The surface that the binder came to cover had two parts: an exposed stretch of β-strand and, beside it, a helical face carrying both charged and hydrophobic side chains. It belonged to a WGR domain-containing protein from Sirenicapillariaceae, and the sequence used may represent just one domain of that protein.

The target sequence was: MNATITTIRKVTLNFFDPSCNSNKVWIGTVTSDGKFIAEWGRVLEGSHRQSKTKQFPSISQAENELDKKIAEKLGLWLSIHRNR

The starting design was a minibinder of 94 residues: DEFVGPDAADPNAPGLTVTGEGPVESVLRDAYRILRRARGRRTRLRRRTRFTRSARSELRRARRLRRRLRRDRPRFYRAIARQIERAIAELEAQ

Computed backbone of the complex, before any changes:
Amino acid sequence: MNATITTIRKVTLNFFDPSCNSNKVWIGTVTSDGKFIAEWGRVLEGSHRQSKTKQFPSISQAENELDKKIAEKLGLWLSIHRNR
Amino acid sequence: DEFVGPDAADPNAPGLTVTGEGPVESVLRDAYRILRRARGRRTRLRRRTRFTRSARSELRRARRLRRRLRRDRPRFYRAIARQIERAIAELEAQ
Repeated sequence: MNATITTIRKVTLNFFDPSCNSNKVWIGTVTSDGKFIAEWGRVLEGSHRQSKTKQFPSISQAENELDKKIAEKLGLWLSIHRNR
Repeated sequence: DEFVGPDAADPNAPGLTVTGEGPVESVLRDAYRILRRARGRRTRLRRRTRFTRSARSELRRARRLRRRLRRDRPRFYRAIARQIERAIAELEAQ
């Protein structure tokens, strides 16, 4: 059995808003053992990121979770900044 | 002439950068570009400074993306599709 865990897919979202001095990052990762790893925080404090991991029965299900979180983050961002 | 990031005409505008090579990432970059350009166009029209010659081109791009969103994963892309529909309606009204 190959115990090497590799990254299947990684998405980085950087939310930048100089009007309120905001520079945040959200990173979603799917690994070959079916994990979805979310990391987020301020870019200036890159080492102070929060993280959450979820295990799924398959890589496919982990990728679905990643897609869902991306859509949620983009939808929220677009809603907040639409009126500007 | 690909642009992903803050609007160069408004350096204080908020921005979103998407890194990754998947089809969802591609959709997000395209959607963001279309929506940002529509916002910039709306601002210029409000000030009556000029019409851009790319209005027809932007409408074609938005309609093409709308077709992709409906074809691929319409429930998943619902929030994005709603914003793209609003941009299309704005462009058509011009």

All structures and effects described here came from computation, and none was measured in an experiment. Each round edited the working design, meaning the best binder so far, and was compared with it. The first working design was the starting sequence, which could not be placed reliably on the target.

Round 1 changed alanine 13 to arginine, leucine 35 to lysine and isoleucine 80 to valine, and the design ranked lower. The edits lay in a loop, the first helix and the third helix of the binder, respectively. Neither version had a trustworthy placement, so no contacts could explain the decline.

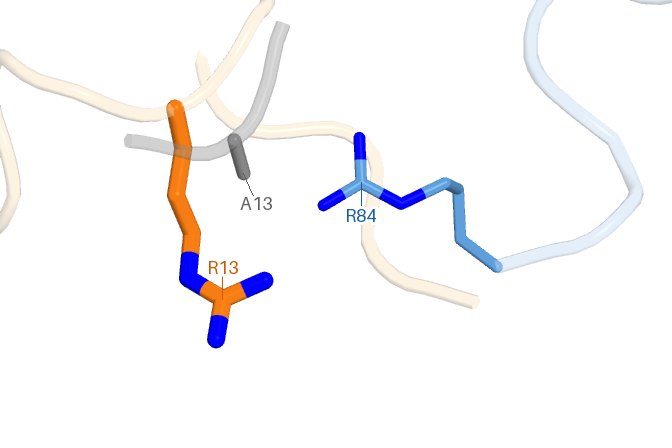
Binder alanine 13 to arginine is shown near target Arg84, with the old side chain in gray, the new one in orange and the target in blue. Throughout, dashed lines are the polar contacts of just the one model drawn; the text follows the consensus of the predictions, so the two can differ.

In round 2, asparagine 12 to aspartate left the ranking about where it was. This loop edit added a negative charge with little change of shape. The binder's position remained uncertain, and the edit was not kept.

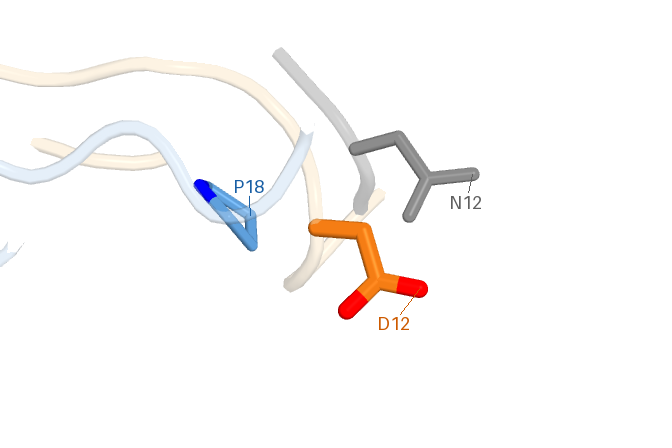
Binder asparagine 12 to aspartate is shown with target Pro18.

Round 3 combined proline 6 to leucine with threonine 19 to isoleucine, and the design ranked about the same. The variant did take up a defined position, with its loop residue Leu6 against target Phe16 and Ile19, in its second strand, hydrogen-bonded to target Thr12. That bond joined the two backbones, so it did not call for isoleucine in particular. The starting sequence remained the working design.

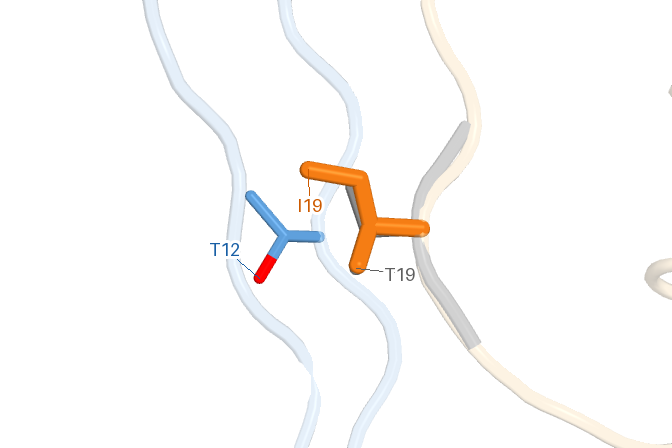
Binder threonine 19 to isoleucine appears beside target Thr12.

Round 4 changed glycine 20 to leucine, and the modelled interaction became much stronger. The binder now had a clear placement, with Leu20 of its second strand resting on target Val11. Glycine is flexible and has no side chain to bury, so leucine probably both steadied the strand and gave the valine a hydrophobic partner. This variant became the working design.

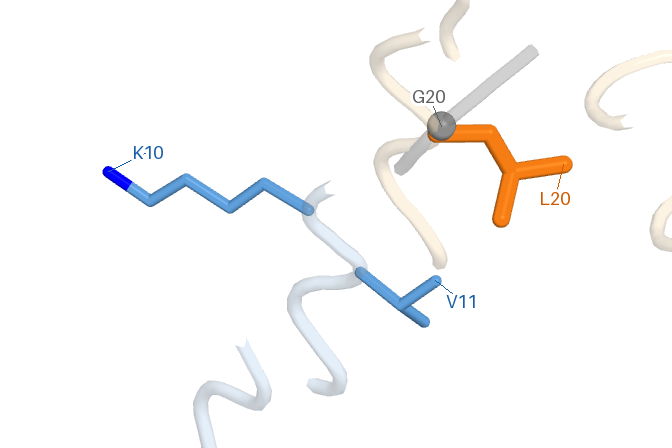
Binder glycine 20 to leucine is drawn with target Lys10 and Val11.

Valine 18 to alanine, threonine 19 to alanine and arginine 37 to tyrosine came together in round 5, and the design ranked far lower. Beforehand, binder Val18 had lain against target Leu13, binder Thr19 had shared a backbone hydrogen bond with target Thr12, and Arg37 in the binder's first helix had leaned on target Leu74. Afterwards, no reliable placement remained. Replacing two β-branched residues may have loosened the strand and its packing, although the tyrosine could also have been responsible.

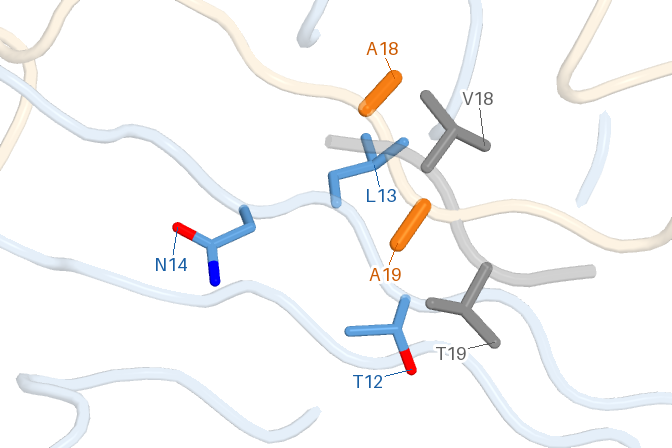
Binder threonine 19 to alanine and valine 18 to alanine are shown with target Thr12, Leu13 and Asn14.

Round 6 changed asparagine 12 to aspartate, glutamate 21 to valine and arginine 53 to tyrosine, which greatly weakened the modelled interaction. Locally, little changed: binder residue 12 still grazed target Pro18, Val21 kept the backbone bond and packing with target Lys10, and loop residue 53 had no lasting contact in either form. However, the binder shifted as a whole, and its Pro14 came away from target Trp77. That shift may explain the loss, but it could not be traced to one edit.

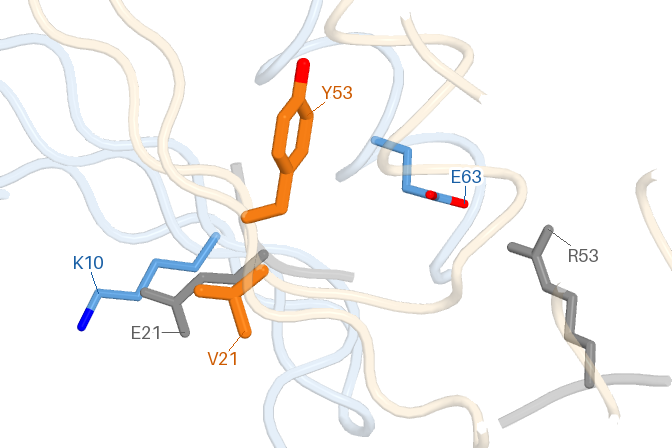
Binder glutamate 21 to valine and arginine 53 to tyrosine appear with target Lys10 and Glu63.

With alanine 13 to isoleucine in round 7, the design ranked far lower. Binder Ala13 had only brushed target Pro18, yet the variant could no longer be positioned with confidence. So slight a contact did not explain the result; perhaps the loop could not accommodate a larger side chain.

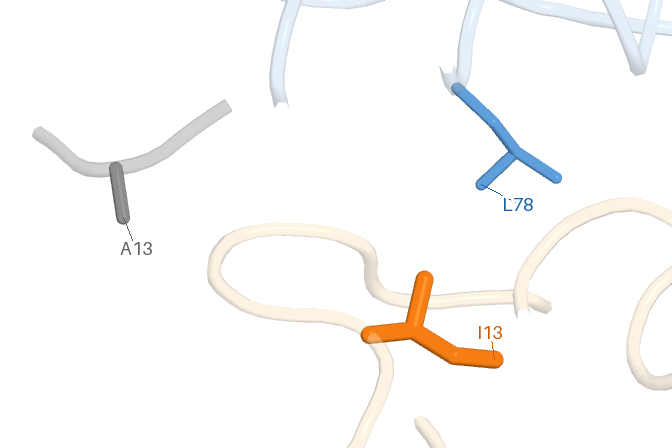
Binder alanine 13 to isoleucine is shown near target Leu78, with the variant laid onto the earlier design's pose.

Round 8 changed leucine 16 to glutamate, and the modelled interaction grew much weaker. Leu16, on the binder's second strand, had nestled among target Leu13, Phe15 and Trp77, whereas the variant found no dependable placement. A carboxylate is costly to remove from water, and this hydrophobic cluster presumably offered it little in return.

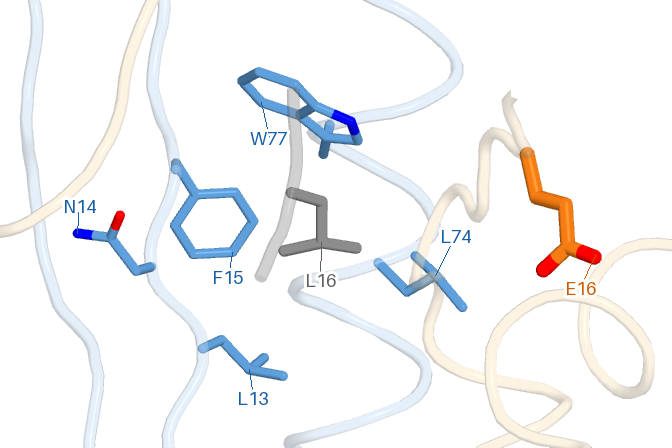
Binder leucine 16 to glutamate is overlaid on the earlier pose with target Leu13, Asn14, Phe15, Leu74 and Trp77.

In round 9, leucine 16 to alanine sent the design far down the ranking. The defined fit against target Leu13, Phe15 and Trp77 again gave way to an uncertain placement. Since alanine is uncharged and nonpolar, the two rounds together suggested that avoiding charge was not enough: the position also needed enough bulk to reach into the cluster.

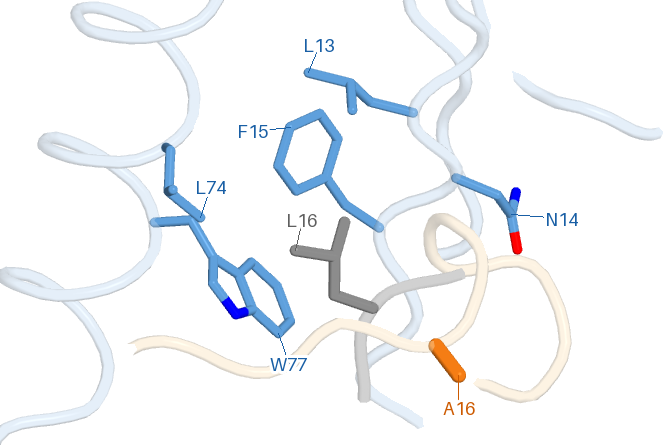
Binder leucine 16 to alanine is overlaid on the earlier pose with target Leu13, Asn14, Phe15, Leu74 and Trp77.

Round 10 paired serine 26 to tryptophan with arginine 73 to phenylalanine, and the design ranked higher. In the binder's first helix, Ser26 had scarcely reached target Arg9, while Trp26 lay against both Arg9 and Glu63. A broad indole ring can cover the nonpolar stems of such charged residues. Binder loop residue 73 had no steady contact before or after, making tryptophan the likelier contributor, though it was never tested alone. Elsewhere, binder Thr43 gained packing on target Trp77, and binder Pro14 lost it on target Asp17. Both edits were carried forward.

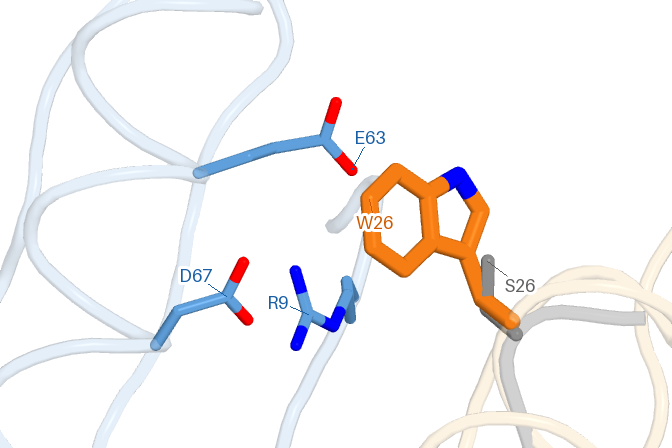
Binder serine 26 to tryptophan is drawn with target Arg9, Glu63 and Asp67.

Leucine 20 to methionine, alanine 38 to valine and arginine 42 to proline made the modelled interaction much weaker in round 11. Met20 only skimmed target Lys10 and Val11, where leucine had packed on the valine. Residue 38 stayed at the fringe of target Leu78, and Pro42 lost the arginine's contact with target Asn83. Binder Pro14 and Thr43 also left target Trp77, and binder Arg41 left target Leu78, while new packing appeared on target Asp17 and Asp67. A poorer fit at position 20 or a loop reshaped by proline could each have contributed.

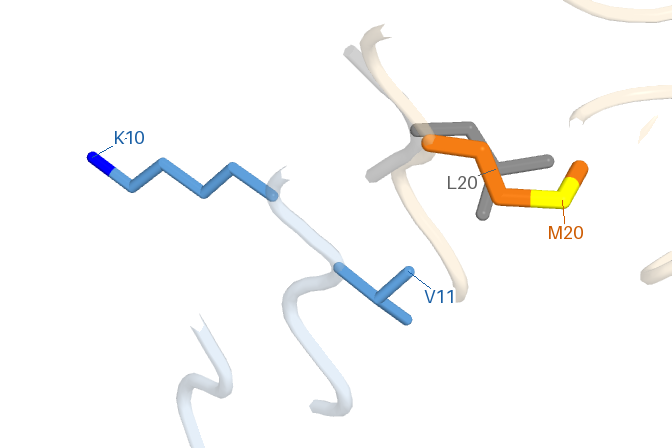
Binder leucine 20 to methionine appears beside target Lys10 and Val11.

Round 12 changed alanine 9 to asparagine, arginine 47 to isoleucine and isoleucine 84 to leucine, and the modelled interaction got stronger. These binder residues, in a loop, the third strand and the third helix, had no persistent target contact in either version, so the effect was probably indirect. Binder Trp26 gained a hydrogen bond to target Glu63, and binder Arg29 no longer sat close to the like-charged target Arg9. All three edits entered the working design, with their separate contributions unknown.

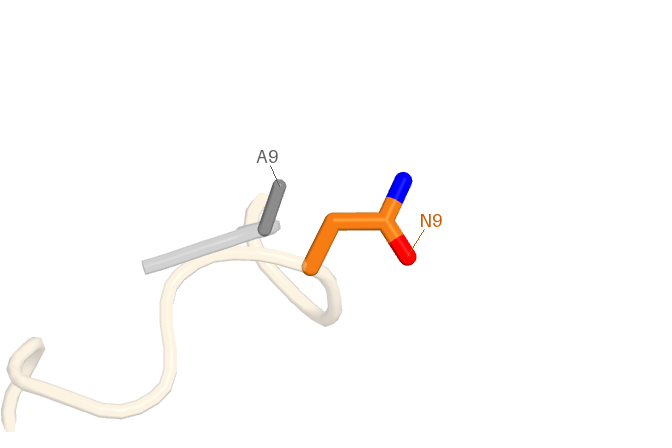
Binder alanine 9 to asparagine is shown with no target residue close enough to draw.

In round 13, proline 23 to phenylalanine, arginine 42 to glutamine and threonine 43 to glutamine gave a design that ranked far lower. All three were binder loop residues with glancing contacts: Pro23 with target Ile8, Arg42 with target His81, and Thr43 with target Trp77, Leu78 and His81. The variant had no convincing placement. These light contacts hardly accounted for that, and altered loop shape was one possible cause.

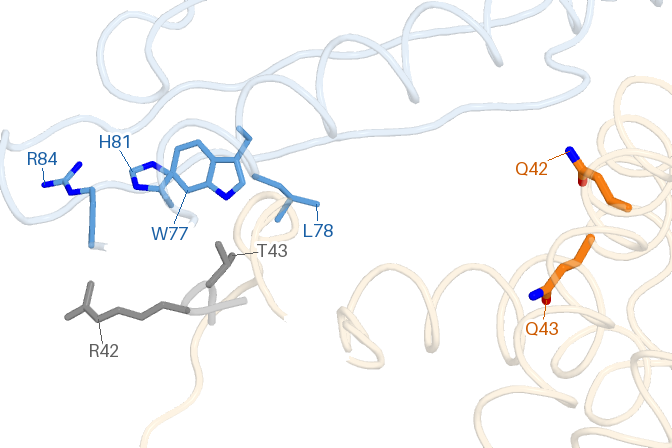
Binder threonine 43 to glutamine and arginine 42 to glutamine are overlaid on the earlier pose with target Trp77, Leu78, His81 and Arg84.

Round 14 changed leucine 20 to lysine, and the modelled interaction weakened sharply. Where Leu20 had rested on target Val11, the lysine variant could not be docked reliably. A charged side chain was probably a poor partner for valine, particularly with target Lys10 next door.

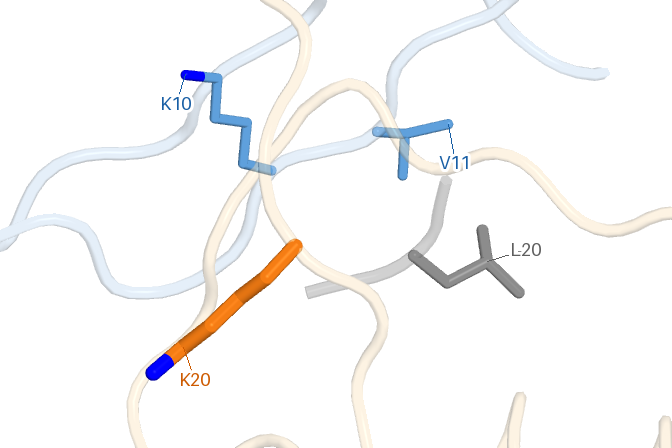
Binder leucine 20 to lysine is overlaid on the earlier pose with target Lys10 and Val11.

Glutamate 21 to tryptophan and alanine 38 to leucine, in round 15, made no clear difference to the ranking. Trp21 kept the backbone bond to target Lys10 and spread over target Thr7, Arg9 and Lys10, while Leu38 turned a faint contact with target Leu78 into packing. Binder Arg44 also reached target Phe16. However, binder Ile34 and Arg37 both lost their packing on target Leu74, with Arg37 moving to Leu78. Gains and losses seemed to cancel, and neither edit was kept.

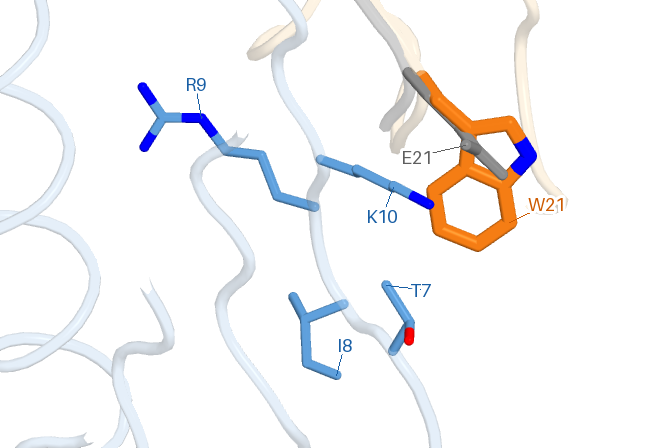
Binder glutamate 21 to tryptophan is drawn with target Thr7, Ile8, Arg9 and Lys10.

Round 16 changed leucine 20 to phenylalanine, isoleucine 34 to valine and arginine 37 to phenylalanine, and the design ranked lower. Phe20 still lay on target Val11, but the shorter Val34 hardly reached target Leu74, which isoleucine had covered. Phe37 packed against target Leu74 and Leu78 but could not replace the arginine's hydrogen bond to the backbone of target Ala71. These losses may have outweighed the added aromatic contact, though the edits were not separated.

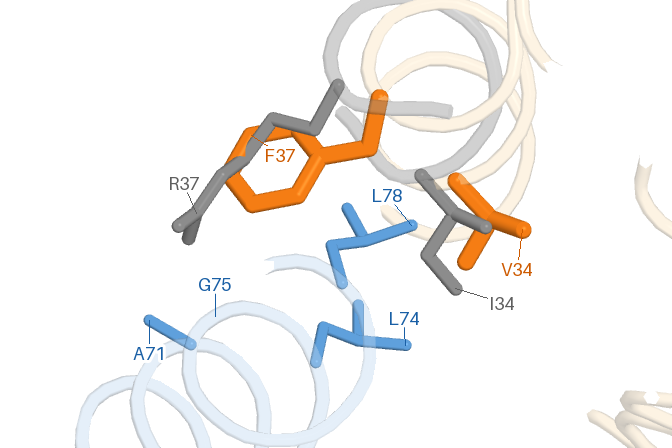
Binder arginine 37 to phenylalanine and isoleucine 34 to valine appear with target Ala71, Leu74, Gly75 and Leu78.

The best design overall was the one from round 12, carrying Asn9, Leu20, Trp26, Ile47, Phe73 and Leu84. It ranked far higher than the start, and its interface was predicted with confidence.

Its sequence was: DEFVGPDANDPNAPGLTVTLEGPVEWVLRDAYRILRRARGRRTRLRIRTRFTRSARSELRRARRLRRRLRRDFPRFYRAIARQLERAIAELEAQ

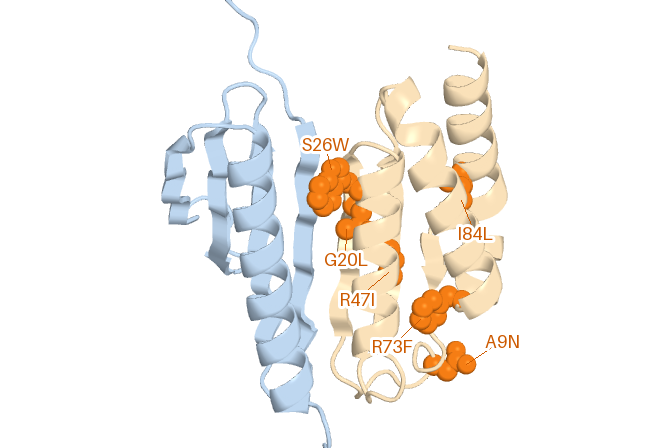
The final complex is shown with the target in pale blue, the binder in pale orange and the side chains that differ from the start as orange spheres.

The predictions favored a binder that paired a strand with the target's, joining the backbones of binder Gly15, Thr17, Thr19 and Glu21 to those of target Phe16, Asn14, Thr12 and Lys10. Between these bonds they favored sizeable hydrophobic side chains: Leu16 against target Phe15 and Trp77, Val18 against target Leu13, and Leu20 against target Val11. Single edits gave the clearest support to the two leucines. Just before the strand, binder Pro14 covered target Trp77 and His81.

The binder's first helix and the loop after it supplied the rest, although the evidence there was less direct. The favored arrangement placed a large aromatic, Trp26, over target Arg9 and Glu63, with salt bridges from binder Asp30 to target Arg9 and from binder Arg33 to target Asp67. Binder Ile34 and Arg37 covered target Leu74, the arginine also donating a hydrogen bond to target Ala71, and binder Arg41 lay on target Leu78. The predictions argued against charged or very small residues at binder positions 16 and 20, and against extra bulk at position 13. They also suggested caution with loop edits around binder positions 42 and 43, and with added packing that came at the cost of existing contacts on the target's helix.